User: The target is a toprim domain-containing protein from the Terrabacteria group, and the binder is a nanobody. Toprim domains are best known from topoisomerases and primases. These are the starting sequences, with residues numbered sequentially along each chain.

Target: SDKKVRRYSMPAQGFAVLGKLDEASRAFVVGGLADGSSVHQSTGECVIVVVGENNIPKIIAQLQAYHPAVEFISAPDNDEAGLHAAKGSGTRWVVPMQNGDDWNDVFCKFGPEQVHVQLNAIKGFVFNH

Starting nanobody: QVQLVESGGGLVQPGGSLRLSCAASGSIGRVIARGWYRQAPGKQRELVAHIKSSGSTNYADSVKGRFTISRDNAKNTVYLQMNSLKPEDTAVYYCNELRNLNPDPDDDIQFHFFSWGQGTQVTVSS

Predicted starting complex, target first:
């Protein structure tokens, strides 16, 4: 497949899509492929995987322009970098319950049902219309 | 891999018109969407218009009715027709493109990327 092209091309401007973004009403945005796989497997929802959590706000802003009907929800690691990225994205957000966890940690420790449960704790409402 | 080259900028009086062009070179991936952004001095870059591969278009509220995005797929070119130009339209205009790297749309993981041009200056001044 295209794994070699991903390594070549775009550490900052590239992203992976799990699921069908054109058919989605919302998508979770994560910083690692393992996290994306854990979220996608647990929920069946569309997931955007960016390279590095510090790029989540930039990629969301660009995606919102092309997919204005899709709600993007920042779902980074529960750590300082992840919370910074979530706050900078201007979207609703959710992080794993435990400090220091990423979504793959939740999946591996507790299984997919717990990933789904923790994702329901979406926080923040950044659009006031 | 993909280069976007904008042209058609310049100095124009209020009420005037300009047509911007953006030619894409490179064959990697397939185009999902093409668009125009702009950035005035001291301001953040903002969307002006985009066109999806389906032909569906979207415009910023500030340019609706005055600007028209169009494309020529045979030339890998996207255009922005700008009519009734105002001083607040003064900015550097950037071409942007979203592509999918995967040849097979049924792959479980689809790799996307954005590309940007270097920009073309539009100045609306009396």
């Amino acid at each position: 497949s295209d794994k070699k092209v991903r390594r070549y091309s775009m550490p900052a401007q590239g992203f992976a899509v799990l699921g069908k973004l054109d058919e989605a009403s919302r998508a979770f945005v994560v910083g690692g492929l393992a996290d994306g796989s854990s979220v996608h497997q647990s929920t069946g929802e569309c997931v955007i995987v960016v390279v590095g959590e510090n790029n989540i706000p930039k990629i969301i802003a660009q995606l919102q322009a092309y997919h204005p009907a899709v709600e993007f929800i920042s779902a980074p690691d529960n750590d300082e970098a992840g919370l910074h990225a979530a706050k900078g994205s201007g979207t609703r957000w959710v992080v794993p319950m435990q400090n220091g966890d990423d979504w793959n940690d939740v999946f591996c420790k507790f299984g997919p049902e717990q990933v789904h449960v923790q994702l329901n704790a979406i926080k923040g409402f950044v659009f006031n219309h | 891999q993909v280069q976007l080259v904008e042209s058609g900028g310049g100095l124009v009086q209020p009420g005037g018109s300009l047509r911007l062009s953006c030619a894409a070179s490179g064959s990697i991936g397939r185009v999902i969407a093409r668009g125009w952004y702009r950035q005035a001095p001291g301001k953040q870059r903002e969307l002006v218009a985009h066109i999806k591969s389906s032909g569906s278009t979207n415009y910023a509220d500030s340019v609706k009715g005055r600007f028209t995005i169009s494309r020529d797929n045979a030339k890998n070119t996207v255009y922005l027709q700008m009519n009734s130009l105002k001083p607040e339209d003064t900015a550097v205009y950037y071409c942007n493109e979203l592509r999918n790297l995967n040849p097979d749309p049924d792959d479980d993981i689809q790799f996307h990327f954005f590309s940007w041009g270097q920009g073309t200056q539009v100045t609306v001044s009396s």

Where on the target does the nanobody sit?

Model: It sits on a mostly nonpolar patch made of two pieces. One is the target strand Q13 to L18, and the other is a helical stretch that includes target I59, Q62, L63, A65 and Y66. In the starting model, binder H112 and Q110 in CDR3 pair backbone to backbone with target F15 and V17. Binder F114 packs against target F15, Q62, L63 and Y66, while binder A33, H50 and N96 gather around target Y66. All of this is computed: the structures are models, and each change in binding is judged by a structure predictor's score for the interface, with no laboratory measurement behind it.

User: Start with the strand pairing. What about the edit H112F?

Model: Binder H112 pairs through its backbone with target F15, and its side chain packs on target F15 and V17. The variant is superior by the score, so F112 joins the running best. F112 keeps every one of those contacts, although binder N96 no longer packs on target Y66. A likely reason is that phenylalanine, being less polar than histidine, is better suited to nonpolar neighbors.

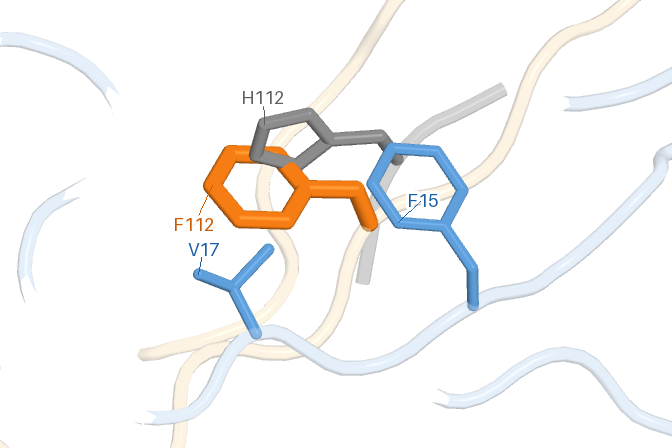
H112F in close-up, with the old side chain gray, the new one orange and target residues F15 and V17 blue. The close-ups each come from a single predicted structure, whose polar contacts are dashed; a bond that most other predictions lack is treated as absent in the text.

User: Next door, what does F111V do on that design?

Model: Binder F111 packs on target A16. By the score, the edit is inferior, and F111 stays. V111 leaves A16 and touches target V5 and M10 instead, while binder P103 and I109 pick up new contacts with target Y8, V5 and L18. More contacts do not mean a better prediction here. Perhaps the smaller valine cannot replace the broad aromatic ring.

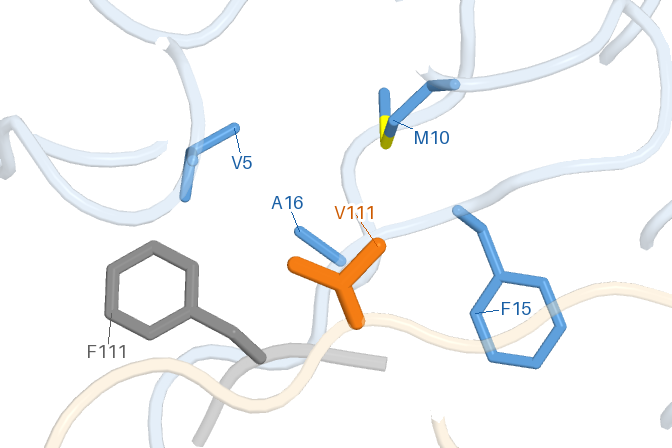
F111V in close-up, with target residues V5, M10, F15 and A16.

User: F114 looks central. Does F114Y, which keeps the ring, work?

Model: In the running best, binder F114 packs on target F15, Q62, L63 and Y66, and its backbone pairs with target Q13. The variant is far inferior by the score and is dropped. Y114 still reaches F15, Q62 and Y66 and adds I59, but it loses L63 and the backbone pairing with Q13. The added hydroxyl probably fits poorly among so many nonpolar groups.

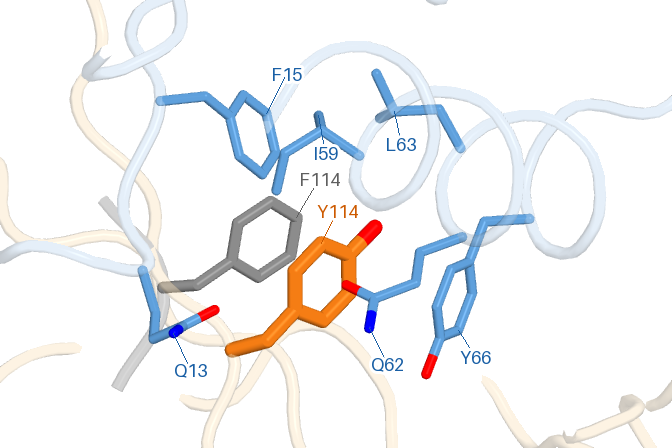
F114Y in close-up, with target residues Q13, F15, I59, Q62, L63 and Y66.

User: What if two polar residues become valine together, K52V and N96V?

Model: Both hydrogen-bond to target Y66: binder K52 to its backbone, and binder N96 to the residue itself. The pair is far inferior by the score, so K52 and N96 remain. V52 has no lasting contact with the target, V96 only grazes Y66, and binder F114 loses its packing on target L63. Valine's side chain cannot hydrogen-bond, which probably contributes, but the two edits came together and the blame cannot be divided.

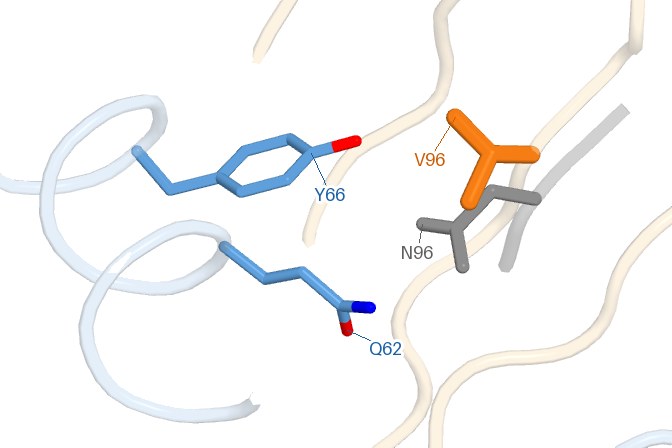
N96V in close-up, with target residues Q62 and Y66.

User: Back to position 114. How does F114V fare?

Model: F114 has the same contacts as before: target F15, Q62, L63 and Y66, plus the backbone pairing with Q13. With valine there, the design is again far inferior by the score, and the running best is unchanged. The backbone pairing survives, but V114 packs only on F15 and Q62, while binder L98 moves onto target Y66. Valine is nonpolar but small, so it likely leaves part of the site unfilled.

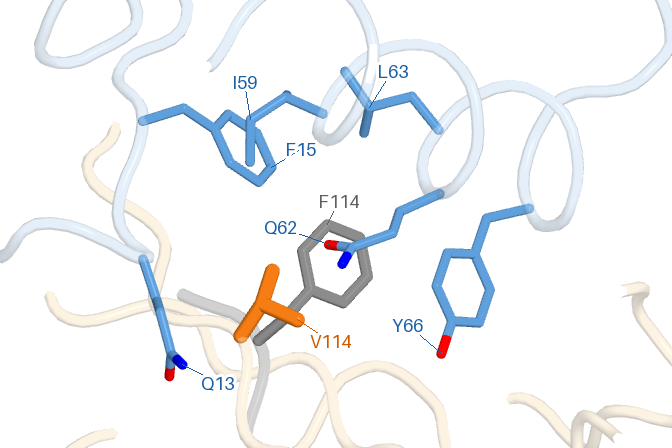
F114V in close-up, with target residues Q13, F15, I59, Q62, L63 and Y66.

User: And trimming two side chains to alanine, I109A with F114A?

Model: Binder I109 makes only light contact with target A16, V17, L18 and L33, whereas F114 is the heavily packed residue just described. Together the edits are far inferior by the score, and neither is kept. The model no longer places either residue with confidence, so there are no new contacts to interpret. Lost side-chain bulk is a plausible cause, though this variant cannot say how much each edit matters.

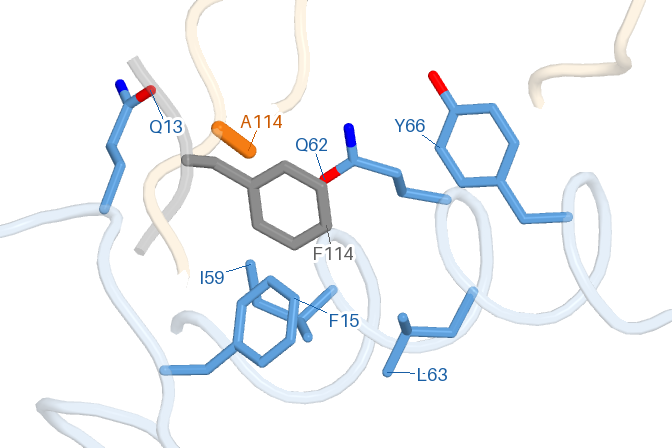
F114A in close-up, with target residues Q13, F15, I59, Q62, L63 and Y66.

User: Could a proline sit in the paired strand? Take N100S with F112P.

Model: Binder N100 has no lasting contact with the target. F112 pairs with target F15 through its backbone and packs on F15 and V17. This variant is inferior by the score, so N100 and F112 stay. P112 keeps the F15 pairing and even adds packing on target A16, and S100 remains free of contact. However, binder F114 loses its backbone pairing with target Q13. Proline's rigidity may disturb the neighboring strand, but N100S changed at the same time.

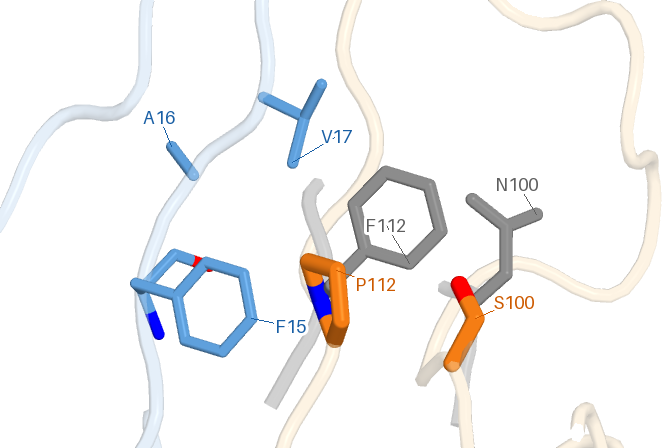
N100S and F112P in close-up, with target residues F15, A16 and V17.

User: What about L98Y together with D108P?

Model: Binder L98 packs on target F15, and binder D108 lightly touches target V17, L18 and G19. The pair is superior by the score, and both edits enter the running best. Y98 now packs on target F15, Y66 and H67 and hydrogen-bonds to H67, while P108 has the same light contacts as D108. The larger, partly polar tyrosine is the likelier source of the gain, but this variant does not separate the two.

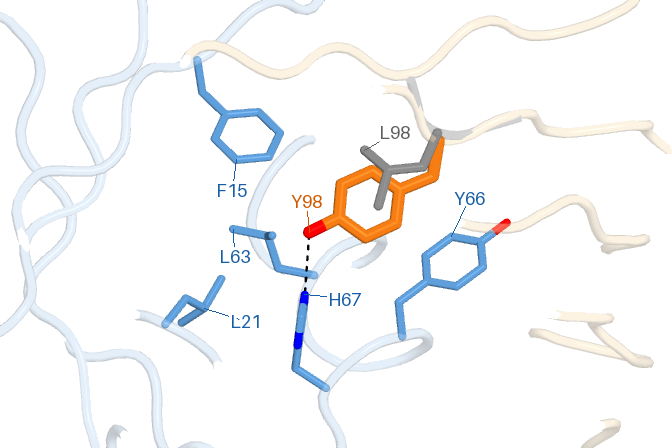
L98Y in close-up, with the old binder laid onto the new pose and target residues F15, L21, L63, Y66 and H67.

User: Then Y98F should test the hydroxyl alone. Does it matter?

Model: It removes just that group from Y98, which packs on target F15, Y66 and H67 and hydrogen-bonds to H67. The result is far inferior by the score, so Y98 stays. F98 still packs on F15 and Y66 but loses H67 altogether, and binder N96 loses a hydrogen bond to target Q62. Since only the hydroxyl was removed, the prediction appears to depend on it, probably through the bond to H67.

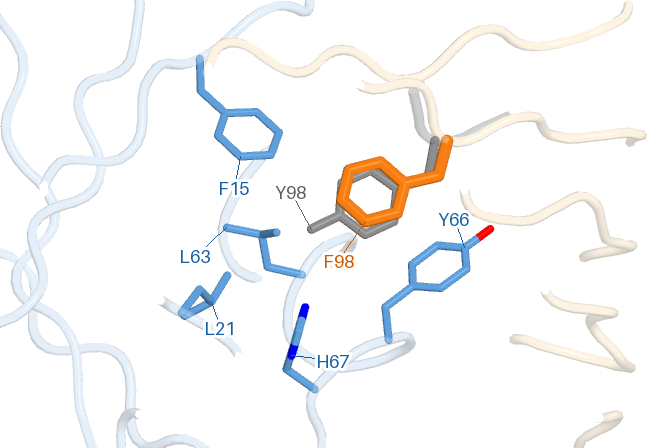
Y98F in close-up, with target residues F15, L21, L63, Y66 and H67.

User: Would another polar ring do at 98? Consider Y98H with F111Y.

Model: Y98 has the contacts just listed, and binder F111 packs on target M10 and A16 in this design. The combination is far inferior by the score and goes no further. H98 keeps F15 and Y66 but not H67, and the N96 bond to target Q62 is lost again. Y111 holds M10 and A16 and adds target R7 and Y8. Losing H67 is a reasonable suspect, as with Y98F, though F111Y may also contribute.

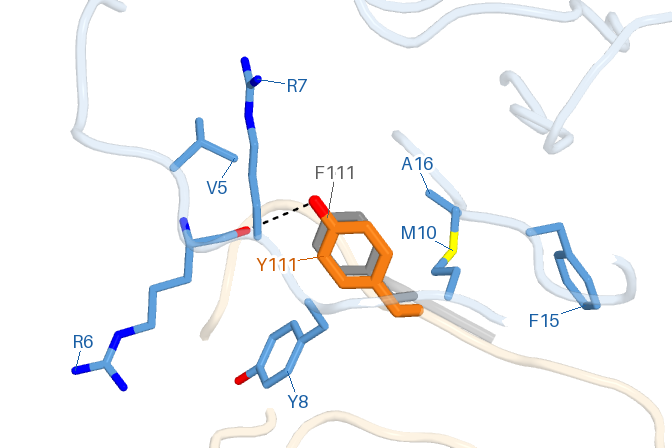
F111Y in close-up, with target residues V5, R6, R7, Y8, M10, F15 and A16.

User: How about F111I with F114S?

Model: F111 packs on target M10 and A16. F114 now covers target F15, I59, Q62, L63 and Y66, with its backbone paired to Q13. By the score this variant is far inferior, and both phenylalanines stay. Neither new residue is placed confidently. Serine is small and polar where F114 was large and nonpolar, which probably hurts, but the share due to F111I is unknown.

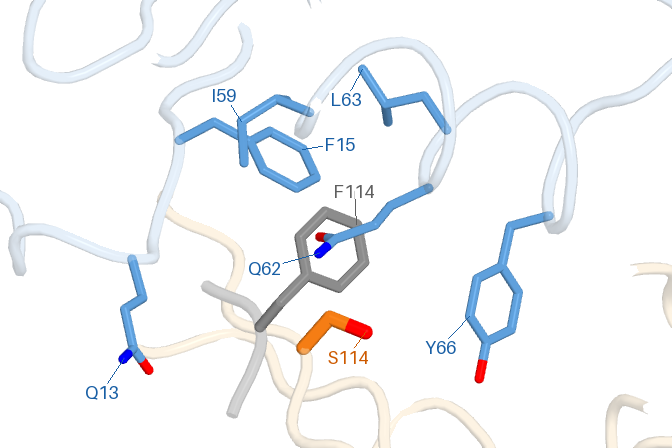
F114S in close-up, with target residues Q13, F15, I59, Q62, L63 and Y66.

User: Away from CDR3, what happens with R34H and H50M?

Model: Binder R34 only brushes target Y66, while binder H50 packs on it. The pair is superior by the score, and H34 and M50 are carried forward. The listed contacts do not explain why: H34 still brushes Y66, and M50 still packs on it. Methionine's less polar side chain may suit the aromatic ring better, but the edits were not tested apart.

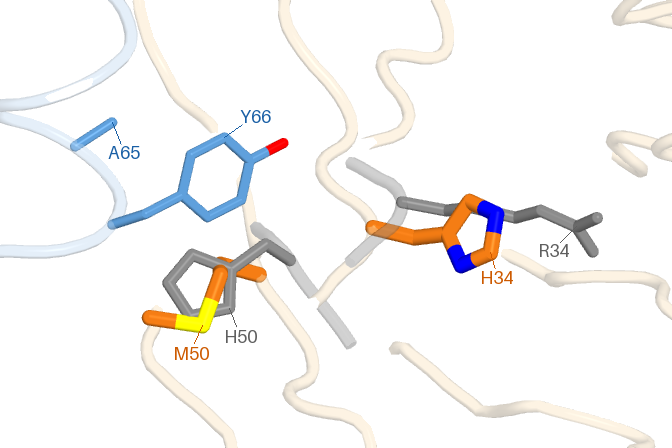
R34H and H50M in close-up, with target residues A65 and Y66.

User: Can position 114 take a charge, as in F114E?

Model: F114 still packs on target F15, I59, Q62, L63 and Y66 and pairs with the Q13 backbone. The variant is far inferior by the score, so F114 is retained. E114 has no confidently modelled placement. A negative charge is likely a poor match for this largely nonpolar site.

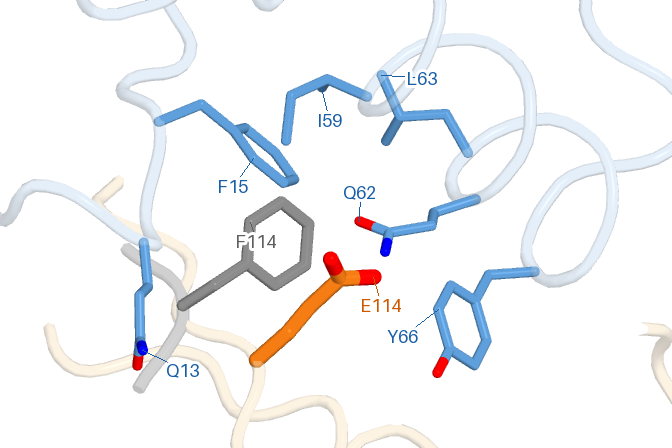
F114E in close-up, with target residues Q13, F15, I59, Q62, L63 and Y66.

User: And a side chain that is polar but uncharged, F114N?

Model: The residue being replaced has the same packing and the same Q13 pairing. Asparagine also proves far inferior by the score, leaving the running best as it was. N114 is not placed with confidence either. Removing the charge is not enough, presumably because asparagine is still polar and smaller than phenylalanine.

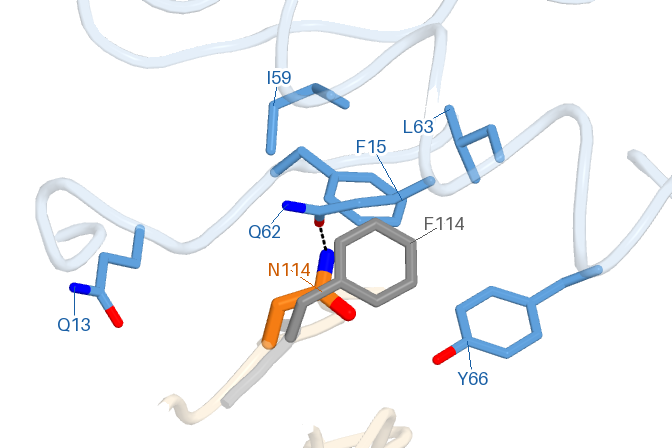
F114N in close-up, with target residues Q13, F15, I59, Q62, L63 and Y66.

User: What do M50V and I109M do together?

Model: Binder M50 packs on target Y66, and I109 lightly touches target A16, V17, L18 and L33. The variant is level with the running best by the score, so M50 and I109 stay. V50 still packs on Y66, M109 packs more firmly on A16, L18 and L33, and binder F113 gains target A12. These swaps all exchange one nonpolar side chain for another, which may be why little changes, though opposing effects could also cancel.

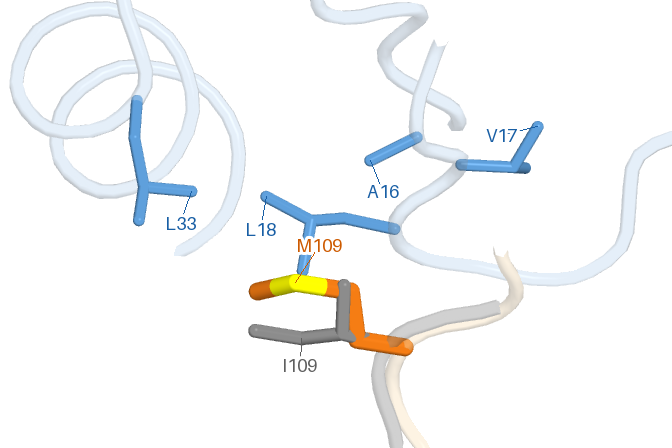
I109M in close-up, with target residues A16, V17, L18 and L33.

User: F113 sits beside the critical F114. Is F113K tolerated?

Model: Binder F113 makes only light contact with target Q13, G14 and F15. The edit is about level by the score, and F113 is kept. K113 lightly touches target P11, Q13 and G14, while binder Y37 gains packing on target A65. With so little contact at stake, even a change from aromatic to charged seems to cost little.

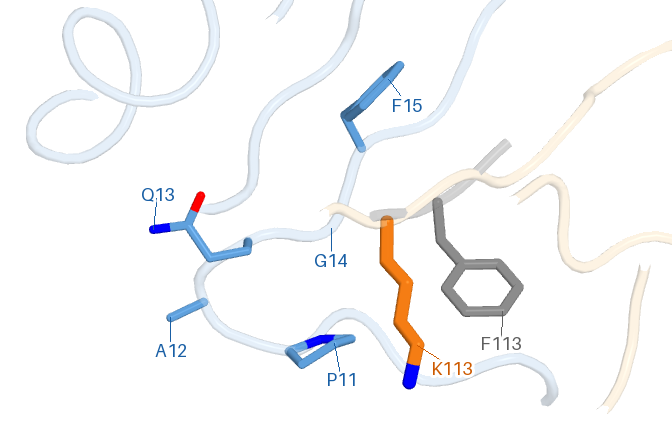
F113K in close-up, with target residues P11, A12, Q13, G14 and F15.

User: Does a long, nonpolar side chain work at 114, as in F114M?

Model: F114 packs on target F15, I59, Q62, L63 and Y66 and pairs with the Q13 backbone. Methionine is far inferior by the score, and F114 remains. M114 keeps the pairing and all the packing except I59, and binder R45, F113 and W116 gain contacts with target M10 or G14. Yet binder N96 and W116 both lose hydrogen bonds to target Q62. Length and nonpolar character seem insufficient without the flat aromatic ring.

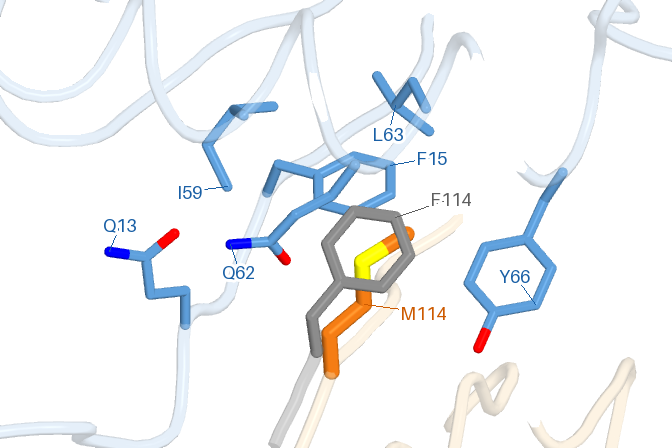
F114M in close-up, with target residues Q13, F15, I59, Q62, L63 and Y66.

User: Which design is best overall?

Model: The best is the one carrying H112F, L98Y, D108P, R34H and H50M, and it is far superior to the start by the score.

Final nanobody: QVQLVESGGGLVQPGGSLRLSCAASGSIGRVIAHGWYRQAPGKQRELVAMIKSSGSTNYADSVKGRFTISRDNAKNTVYLQMNSLKPEDTAVYYCNEYRNLNPDPDDPIQFFFFSWGQGTQVTVSS

Its interface is modelled with confidence. Binder Q110, F112 and F114 pair with the target strand, Y98 reaches target H67, and N96 hydrogen-bonds to target Q62 and Y66.

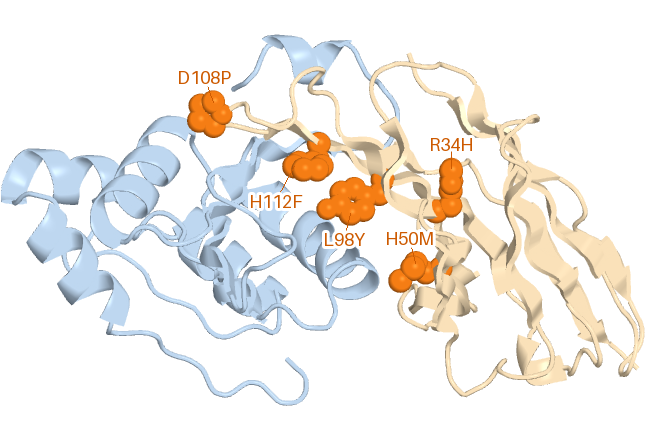
The whole final complex, with the target pale blue, the binder pale orange and the side chains that differ from the start shown as orange spheres.

User: So what does this target want from a binder?

Model: The predictions favor, above all, phenylalanine at binder 114, packed against target F15, I59, Q62, L63 and Y66. Tyrosine, valine, methionine, glutamate and asparagine are each far inferior there on their own, and alanine and serine fail in combinations. Avoid polar, charged or smaller side chains there, and do not assume that another ring or a long nonpolar chain will serve.

At binder 98, they favor tyrosine, whose ring packs on target F15 and Y66 and whose hydroxyl appears to matter for reaching H67. At 112, phenylalanine suits target F15 and V17 better than histidine, while proline is doubtful. At 111, phenylalanine is preferred to valine; tyrosine and isoleucine were seen only alongside other edits.

Around target Y66, keeping the polar side chains of binder K52 and N96 looks prudent, though they were only changed together. A nonpolar side chain at 50 seems acceptable, with the same caution. Positions 113 and probably 109 look more forgiving, which makes them better places to vary than 114 or 98.